# Fitting a nanobody around a helical glutamate

A glutamate on one of the target's helices brings a negative charge into a patch of hydrophobic side chains, where both CDR1 and CDR3 of the starting nanobody meet it. The target is a dinitrogenase iron-molybdenum cofactor biosynthesis domain-containing protein from Desulfonauticaceae.

Target sequence: MTKVLIPILGKEVAPRFDLALEVFIVEFDSKWKVVSSKNVILPESSGEEMCSLILKENVDIVLTNGIEDEYYNYLKWKKVKVIDNVMDNIENALAFLIREERRYE

Starting nanobody: DVQLVESGGGLVQPGGSLRLSCAASGDTFGLLSMGWYRQAPGKQRELVATITVEDTTNYADSVKGRFTISRDNAKNTVYLQMNSLRPEDTAVYYCNAKGLPLSSSGDQYWGQGTLVTVSS

Predicted structure:
Amino acid sequence: MTKVLIPILGKEVAPRFDLALEVFIVEFDSKWKVVSSKNVILPESSGEEMCSLILKENVDIVLTNGIEDEYYNYLKWKKVKVIDNVMDNIENALAFLIREERRYE
Amino acid sequence: DVQLVESGGGLVQPGGSLRLSCAASGDTFGLLSMGWYRQAPGKQRELVATITVEDTTNYADSVKGRFTISRDNAKNTVYLQMNSLRPEDTAVYYCNAKGLPLSSSGDQYWGQGTLVTVSS
């Protein structure tokens, strides 16, 4: 099971990790089939609150666009994989992730 | 940009069966909810069946028990098995794809349609 979190704006990956008010969380099985998904709306934008949500949800991979080094390094230290500079809609971003992860299986 | 191509339509007698197929382009198929809609001449397009990314299915009452939707993610294809066909099932059948539920209703994709005619 792999859990992926994406900060979103509409149907796109949010431009800034710390300014996003909405995340999409999706869980995949070992064959990369979707098992579940949900949207979480944050009461206010905060990089600290986003990091707290990521840890609370036991997220394995964050798929994001702009992220400040402070949050990137914190998540890395917490053993969360961060893939940044993703500028795409959610489906294309997830398809890219799945292609890259499958190369190493 | 997902392109959808339906096939399997044709002429069939009442009581007969057909299997429709819809092939999707690209590598996002496993992340799309798929569906079949139909439109008879002079009528509004209506939902026939849907299947989610989690393989949850839903059917219009008029086809429940006779039609089965399924998907094969390895082949990027969604199917509609139509049994016990009736003249009222005569329509152009359209394949539909929708992005993940939280991506907004703005990302929908449609095929060109395949004609199913049920008559003696």
């Amino acid at each position: 099971m792999t859990k992926v979190l994406i900060p979103i704006l509409g149907k796109e990956v949010a431009p800034r990790f710390d300014l996003a008010l909405e995340v999409f969380i999706v869980e995949f099985d070992s064959k990369w089939k979707v098992v579940s998904s949900k949207n979480v709306i944050l009461p206010e934008s905060s990089g600290e609150e986003m990091c707290s949500l990521i840890l609370k949800e036991n997220v394995d991979i964050v798929l994001t666009n702009g992220i400040e080094d402070e949050y990137y390094n914190y998540l890395k230290w917490k053993k969360v994989k961060v893939i940044d500079n993703v500028m795409d809609n959610i489906e294309n971003a997830l398809a890219f992730l799945i292609r890259e992860e499958r190369r190493y299986e | 940009d997902v392109q959808l191509v339906e096939s399997g339509g044709g002429l069939v007698q009442p009581g007969g069966s057909l299997r429709l197929s819809c092939a999707a382009s690209g590598d996002t198929f496993g992340l799309l909810s798929m569906g079949w809609y139909r439109q008879a001449p002079g009528k509004q397009r209506e939902l026939v069946a849907t299947i989610t990314v989690e393989d949850t299915t839903n059917y219009a009452d008029s086809v429940k028990g006779r039609f089965t939707i399924s998907r094969d993610n390895a082949k990027n294809t969604v199917y509609l098995q139509m049994n016990s066909l009736r003249p009222e099932d005569t329509a152009v059948y359209y394949c539909n794809a929708k992005g993940l539920p939280l991506s907004s209703s703005g990302d929908q994709y449609w095929g060109q349609g395949t004609l199913v005619t049920v008559s003696s």

That glutamate is target Glu91; numbering runs sequentially along each chain and follows no antibody scheme. Each candidate makes replacements in the current lead, the best nanobody so far. All structures and effects come from computational prediction, and none is confirmed by experiment.

## The loops around target Glu91

Q: How does V53L+G99N+L100Y+G106Y fare? Binder Val53 rests on target Val34, while Gly99 and Gly106 graze target Glu91 and Lys11, respectively. Binder Leu100 lies against target Phe24 and Glu91, with a backbone hydrogen bond to the latter.

A: It is predicted to bind far worse, and no reliable pose emerges. Every replacement adds bulk, so crowding is plausible, but none can be singled out.

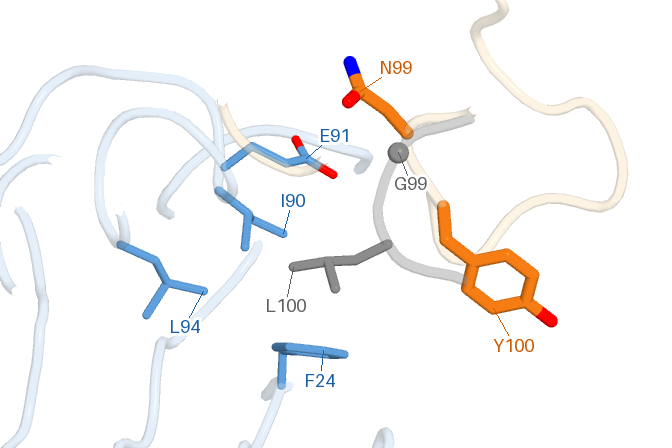
L100Y and G99N laid onto the earlier design's pose, with old side chains gray, new ones orange, and target Phe24, Ile90, Glu91 and Leu94 blue. Here and below, any dashes link polar atoms that lie close in one sampled model; the text goes by what most predictions agree on, which may be fewer bonds.

Q: What about D27G+L31F+L32Y+G99P? Binder Asp27 forms a salt bridge with target Arg99, and Leu31 nestles among target Phe28, Glu91, Leu94 and Ala95. Binder Leu32 and Gly99 only brush target Glu91.

A: The modelled interface deteriorates, and the nanobody's placement becomes uncertain. The lost charge, larger rings or stiffer backbone could each contribute.

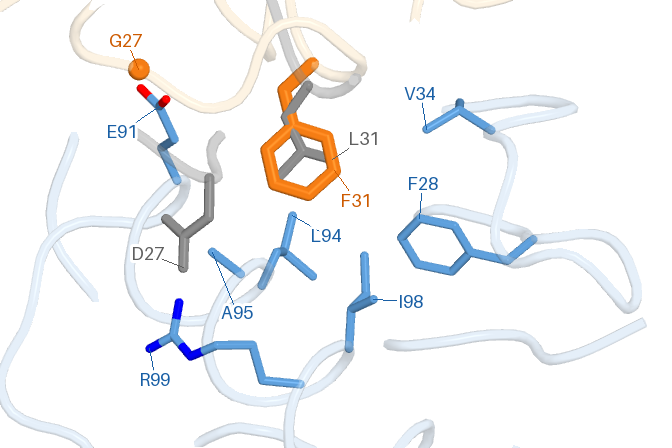
L31F and D27G with target Phe28, Glu91, Leu94 and Arg99.

Q: What does L100I do alone, where the binder's leucine meets target Phe24 and Glu91?

A: It is predicted to be strongly deleterious, with no dependable pose. Isoleucine branches closer to the backbone, which may suit this version of CDR3 poorly.

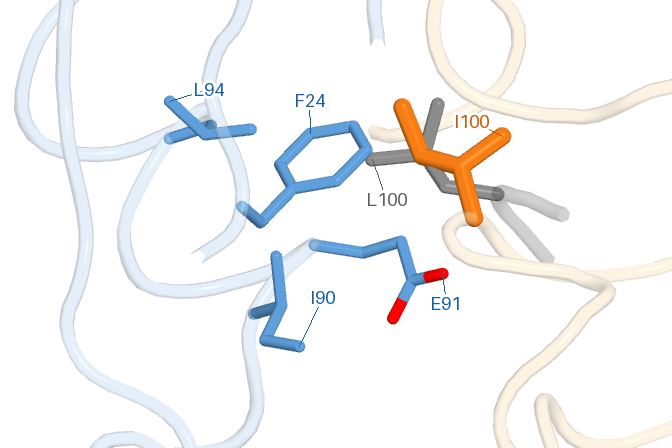
L100I with target Phe24, Ile90, Glu91 and Leu94.

## The charged contacts and target Phe24

Q: Binder Thr28 leans on target Glu91, and Asp55 in CDR2 pairs with target Lys33. What follows from T28L+D55W?

A: Predicted binding is far worse, and the arrangement is unresolved. Placing hydrophobic groups beside charged partners may be the cost.

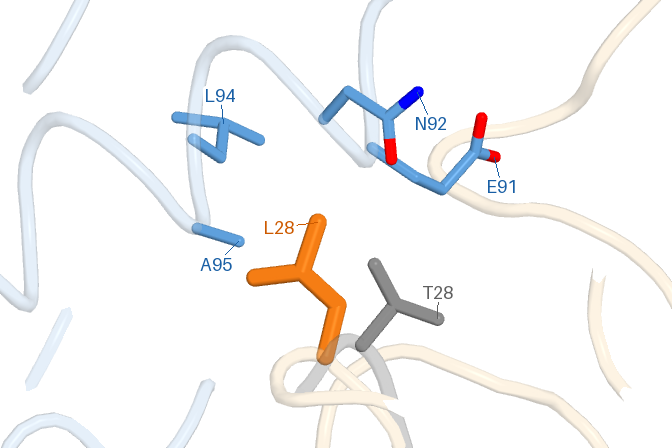
T28L laid onto the earlier pose, with target Glu91, Asn92 and Ala95.

Q: Binder Asp107 forms a salt bridge with target Lys11 but sits near the like charge of target Glu91. How does D107N fare?

A: It is predicted to bind worse, without a trustworthy pose. In this loop, losing the attraction may outweigh relieving the repulsion.

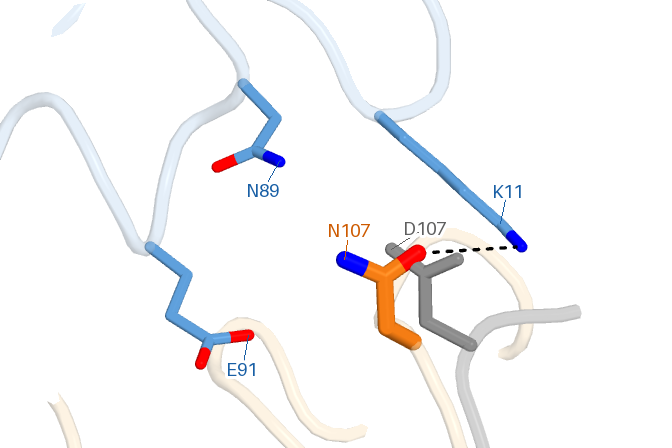
D107N with target Lys11, Asn89 and Glu91.

Q: What happens with D27L+L102R, which replaces the partner of target Arg99 and a leucine resting on target Phe24?

A: The modelled interface deteriorates sharply, leaving no clear placement. Either removing the salt bridge or putting charge at a hydrophobic contact could explain it.

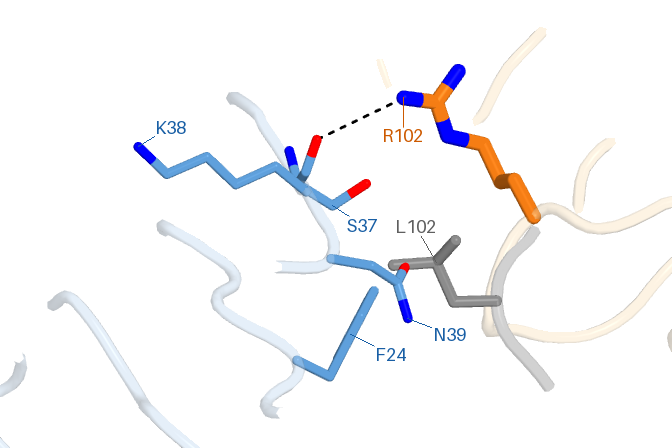
L102R with target Phe24, Ser37 and Asn39.

Q: And E54Q+L102G, where binder Glu54 touches target Val35 and Leu102 touches target Phe24?

A: The pair is predicted to be strongly deleterious, and its contacts cannot be read reliably. Glycine may loosen CDR3, though its effect is not separated from the glutamine's.

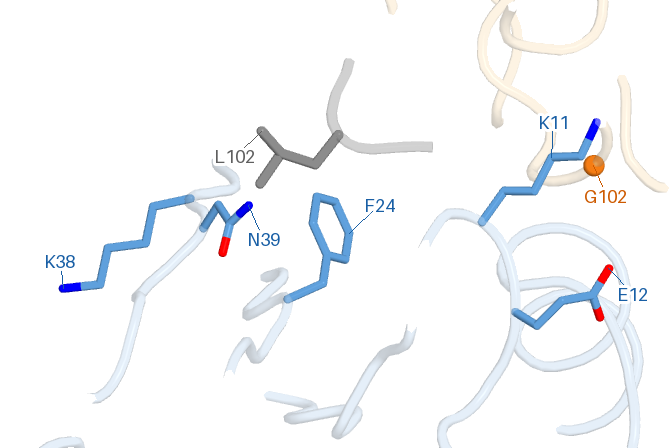
L102G laid onto the earlier pose, with target Lys11, Phe24 and Asn39.

Q: What does D55G+L100I do to the lead, whose Asp55 pairs with target Lys33 and whose Leu100 meets target Phe24 and Glu91?

A: This candidate is predicted to bind far worse and finds no settled pose. L100I alone behaves similarly, so the glycine's share is unknown.

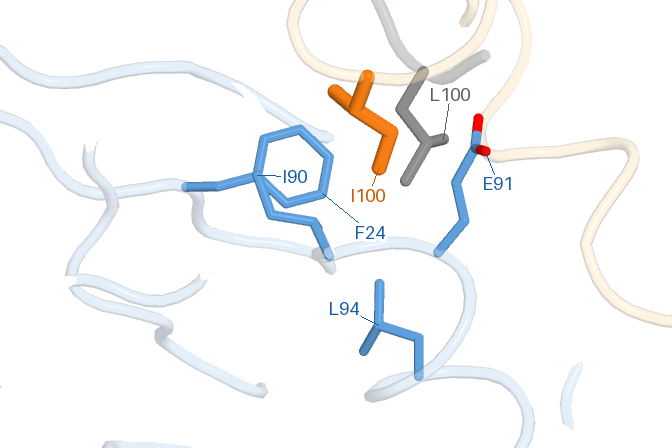
L100I beside target Phe24, Ile90 and Glu91.

## CDR3 between target Lys11 and Phe24

Q: How does L100I+P101L+D107N+Q108E fare? Binder Leu100 meets target Phe24 and Glu91, Asp107 pairs with target Lys11, and Pro101 and Gln108 make no consistent contact.

A: The modelled interface improves, and this becomes the current lead. Binder Ile100 keeps the leucine's contacts, and Leu101 settles against target Lys11, Phe24 and Ile90, while binder Leu102 leaves Phe24. Binder Asn107 hydrogen-bonds to target Lys11 and Glu91; Glu108 has no steady partner.

L100I and D107N are each predicted to be deleterious alone, so context matters. Exchanging proline for leucine may reshape the loop to accommodate them, although this candidate isolates no replacement.

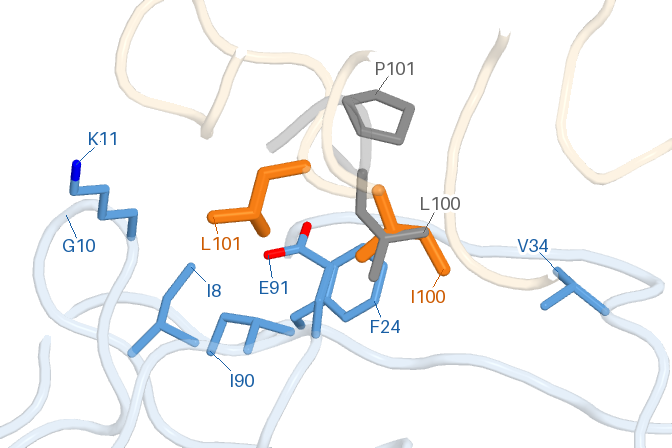
L100I and P101L with target Lys11, Phe24, Ile90 and Glu91.

Q: What about V53P+K98E+I100A+N107D? Binder Val53 touches target Val34 and makes a backbone hydrogen bond to Lys33, while binder Lys98 has no steady partner. Binder Ile100 meets target Phe24 and Glu91, and Asn107 bonds to target Lys11 and Glu91.

A: It is predicted to bind worse. Binder Pro53 keeps the valine's contacts, but Ala100 merely grazes target Glu91 and Asp107 disengages. Binder Glu54 leaves target Val35, and Leu102 displaces Leu101 at target Lys11. The contacts lost at 100 and 107 are plausible causes.

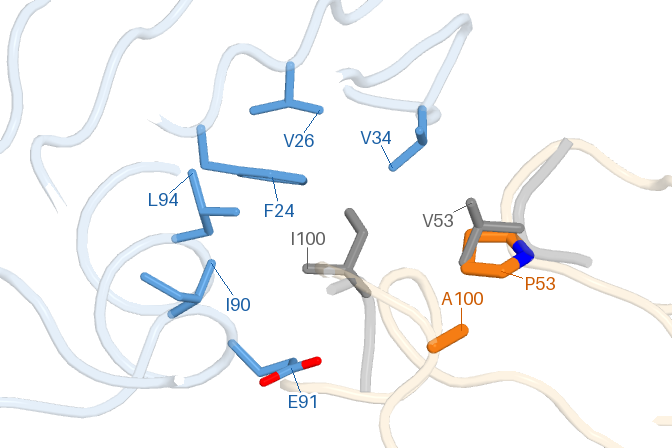
I100A and V53P with target Phe24, Val34 and Glu91.

Q: What follows from L31R+L101F+S105Y+G106K? Binder Leu31 sits among target Phe28, Glu91, Leu94 and Ala95, and Leu101 against target Lys11, Phe24 and Ile90. Binder Ser105 and Gly106 skim the target loop around Lys11.

A: The set is predicted to be strongly deleterious, with no credible pose. Arginine in a largely hydrophobic patch is one suspect, and added CDR3 bulk is another.

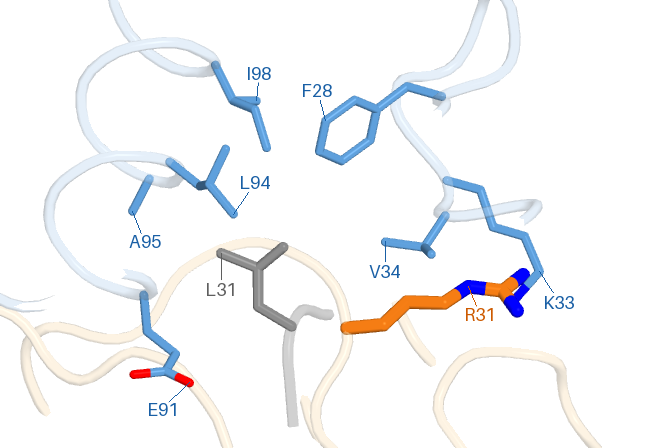
L31R laid onto the earlier pose, with target Phe28, Leu94 and Ala95.

Q: How does L101I+S105V compare, given that binder Leu101 meets target Lys11, Phe24 and Ile90, and Ser105 brushes target Gly10 and Lys11?

A: It is predicted to be neutral, so the lead stays. Binder Ile101 keeps target Phe24 and Ile90 but loses Lys11, while binder Val105 rests on target Gly10. The loss and gain may cancel.

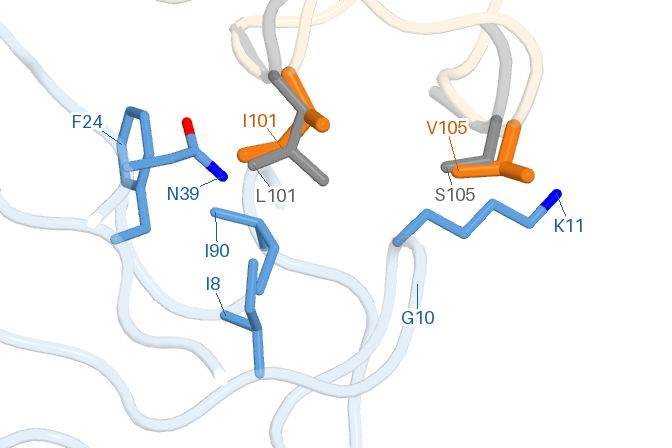
L101I and S105V with target Gly10, Lys11, Phe24 and Ile90.

Q: Binder Gly99 lightly touches target Glu91, as Gly106 does target Lys11. What does G99E+G106R do?

A: The modelled interface deteriorates greatly, and no firm pose remains. Each new side chain could face a like charge, or the loop may need glycine's small size and flexibility.

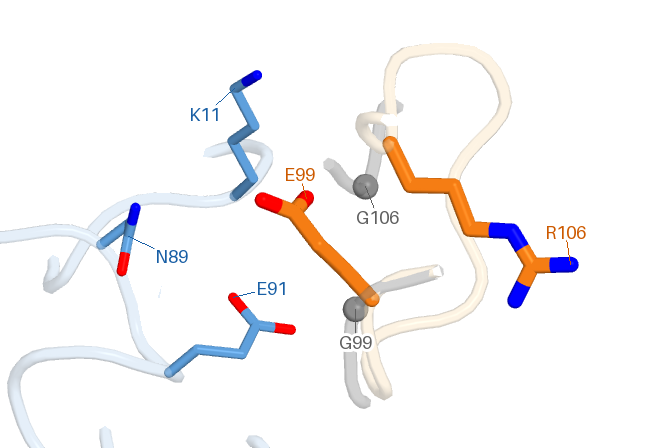
G99E and G106R with target Lys11, Asn89 and Glu91.

## CDR2 and the target's Lys33 loop

Q: What does V53P do alone, where the binder's valine touches target Val34 and makes a backbone hydrogen bond to target Lys33?

A: It is predicted to be beneficial and joins the current lead. Proline keeps those contacts, so they do not explain the gain. Its ring may hold CDR2 in a suitable shape, a benefit apparently masked in the earlier combination.

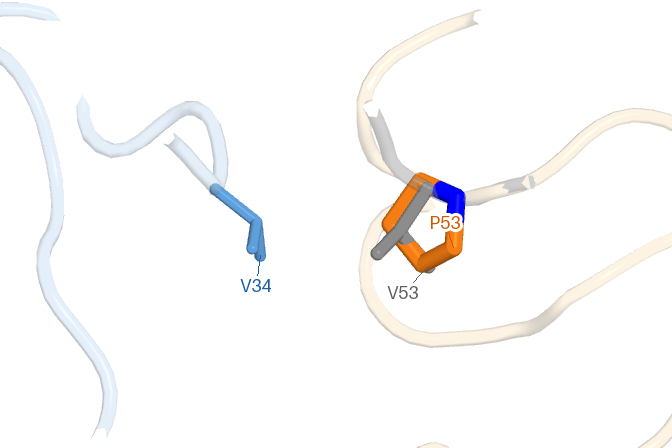
V53P with target Val34.

Q: How does D55G fare by itself, replacing the aspartate that pairs with target Lys33?

A: It is predicted to bind worse. The salt bridge disappears, binder Pro53 loses its backbone bond to target Lys33, and binder Leu31 leaves target Ala95. The charge pair may therefore help seat neighbouring contacts.

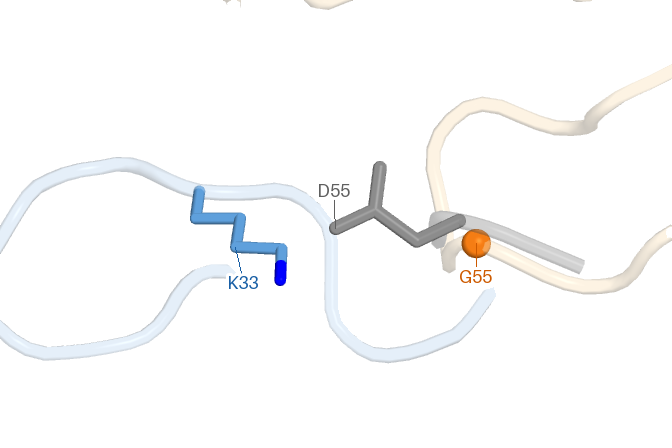
D55G with target Lys33.

## The hydrophobic surface and its edges

Q: What about D27W+L31V+D55G+L101V? The binder's aspartates pair with target Arg99 and Lys33, Leu31 occupies the patch around target Phe28, and Leu101 now touches target Ile8, Lys11, Phe24 and Ile90.

A: Predicted binding is far worse, with no convincing placement. Removing the salt bridges while shortening the leucines probably sacrifices both attraction and packing.

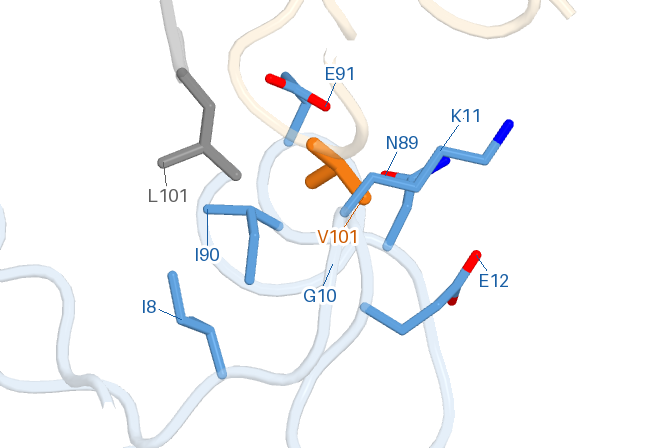
L101V laid onto the earlier pose, with target Ile8, Lys11 and Ile90.

Q: Binder Ile100 lies against target Phe24 and Glu91. What happens with I100R?

A: The modelled interface deteriorates sharply. Arginine keeps target Phe24 and the backbone bond to Glu91, and adds a hydrogen bond to target Ser37. Binder Glu54 also gains target Ser36 and Ser37. However, packing against target Glu91 is lost, as is binder Asn107's bond to target Lys11. The new contacts probably cannot repay the cost of placing a long, charged side chain in hydrophobic surroundings.

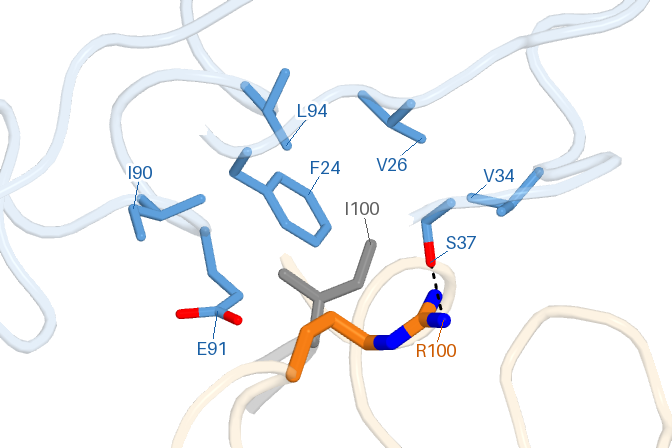
I100R with target Phe24, Ser37 and Glu91.

Q: Neither binder Lys98 nor Leu102 consistently touches the target in the current lead. What does K98R+L102K do?

A: It is predicted to bind better, and both replacements are carried forward. Binder Arg98 has no steady partner and Lys102 only grazes target Ser37, so contacts do not explain the gain. Lysine may be acceptable now that position 102 no longer covers target Phe24.

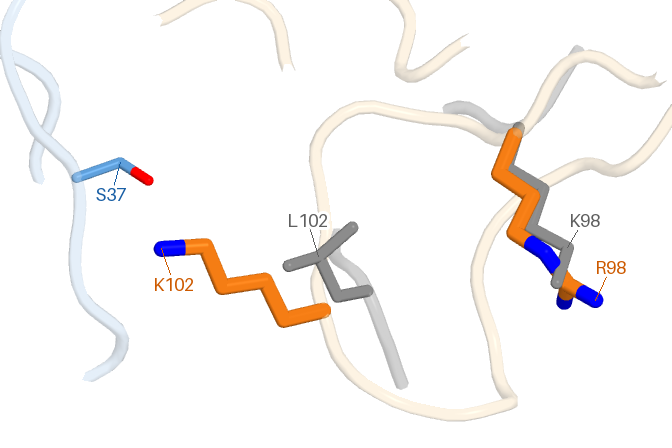
L102K and K98R with target Ser37.

Q: What follows from L101P, which restores the original proline where the binder's leucine meets target Ile8, Lys11, Phe24 and Ile90?

A: The reversal is predicted to be strongly deleterious. Proline reaches only target Gly10 and Lys11, although binder Ile100 picks up target Ile90. This single replacement supports a major role for Leu101, probably through hydrophobic reach and a less constrained backbone.

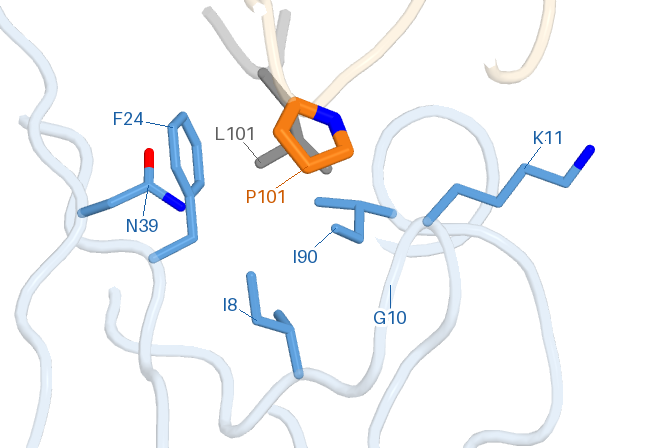
L101P with target Ile8, Gly10, Lys11, Phe24 and Ile90.

## The whole interface

The best design carries V53P+K98R+L100I+P101L+L102K+D107N+Q108E and is predicted to bind far better than the starting nanobody.

Final sequence: DVQLVESGGGLVQPGGSLRLSCAASGDTFGLLSMGWYRQAPGKQRELVATITPEDTTNYADSVKGRFTISRDNAKNTVYLQMNSLRPEDTAVYYCNARGILKSSSGNEYWGQGTLVTVSS

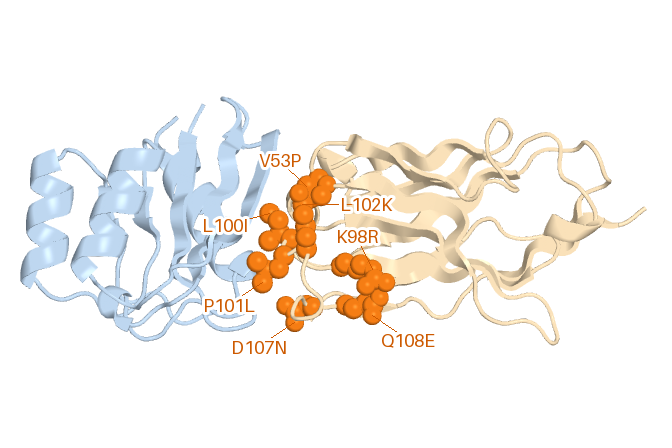
The final complex, with the target pale blue, the binder pale orange and side chains that differ from the start as orange spheres.

The predictions favor aliphatic side chains at the centre of the interface. Binder position 101 suits leucine, or apparently isoleucine, against target Phe24 and Ile90. Position 100 suits leucine in the starting loop and isoleucine in the remodelled one, each with a backbone hydrogen bond to target Glu91. Binder Leu31 covers the patch around target Phe28, though it is never varied alone.

Around that centre, the predictions favor complementary polar groups. Binder Asp55 pairs with target Lys33, and Asp27, also never varied alone, with target Arg99. In the remodelled CDR3, neutral Asn107 can bond to both target Lys11 and Glu91. Proline is favored at binder position 53, as are Arg98 and Lys102 together.

The clearest things to avoid in the binder are arginine at 100, proline at 101 and glycine at 55. Combined replacements also argue, less directly, against shrinking position 100 or replacing the glycines at 99 and 106.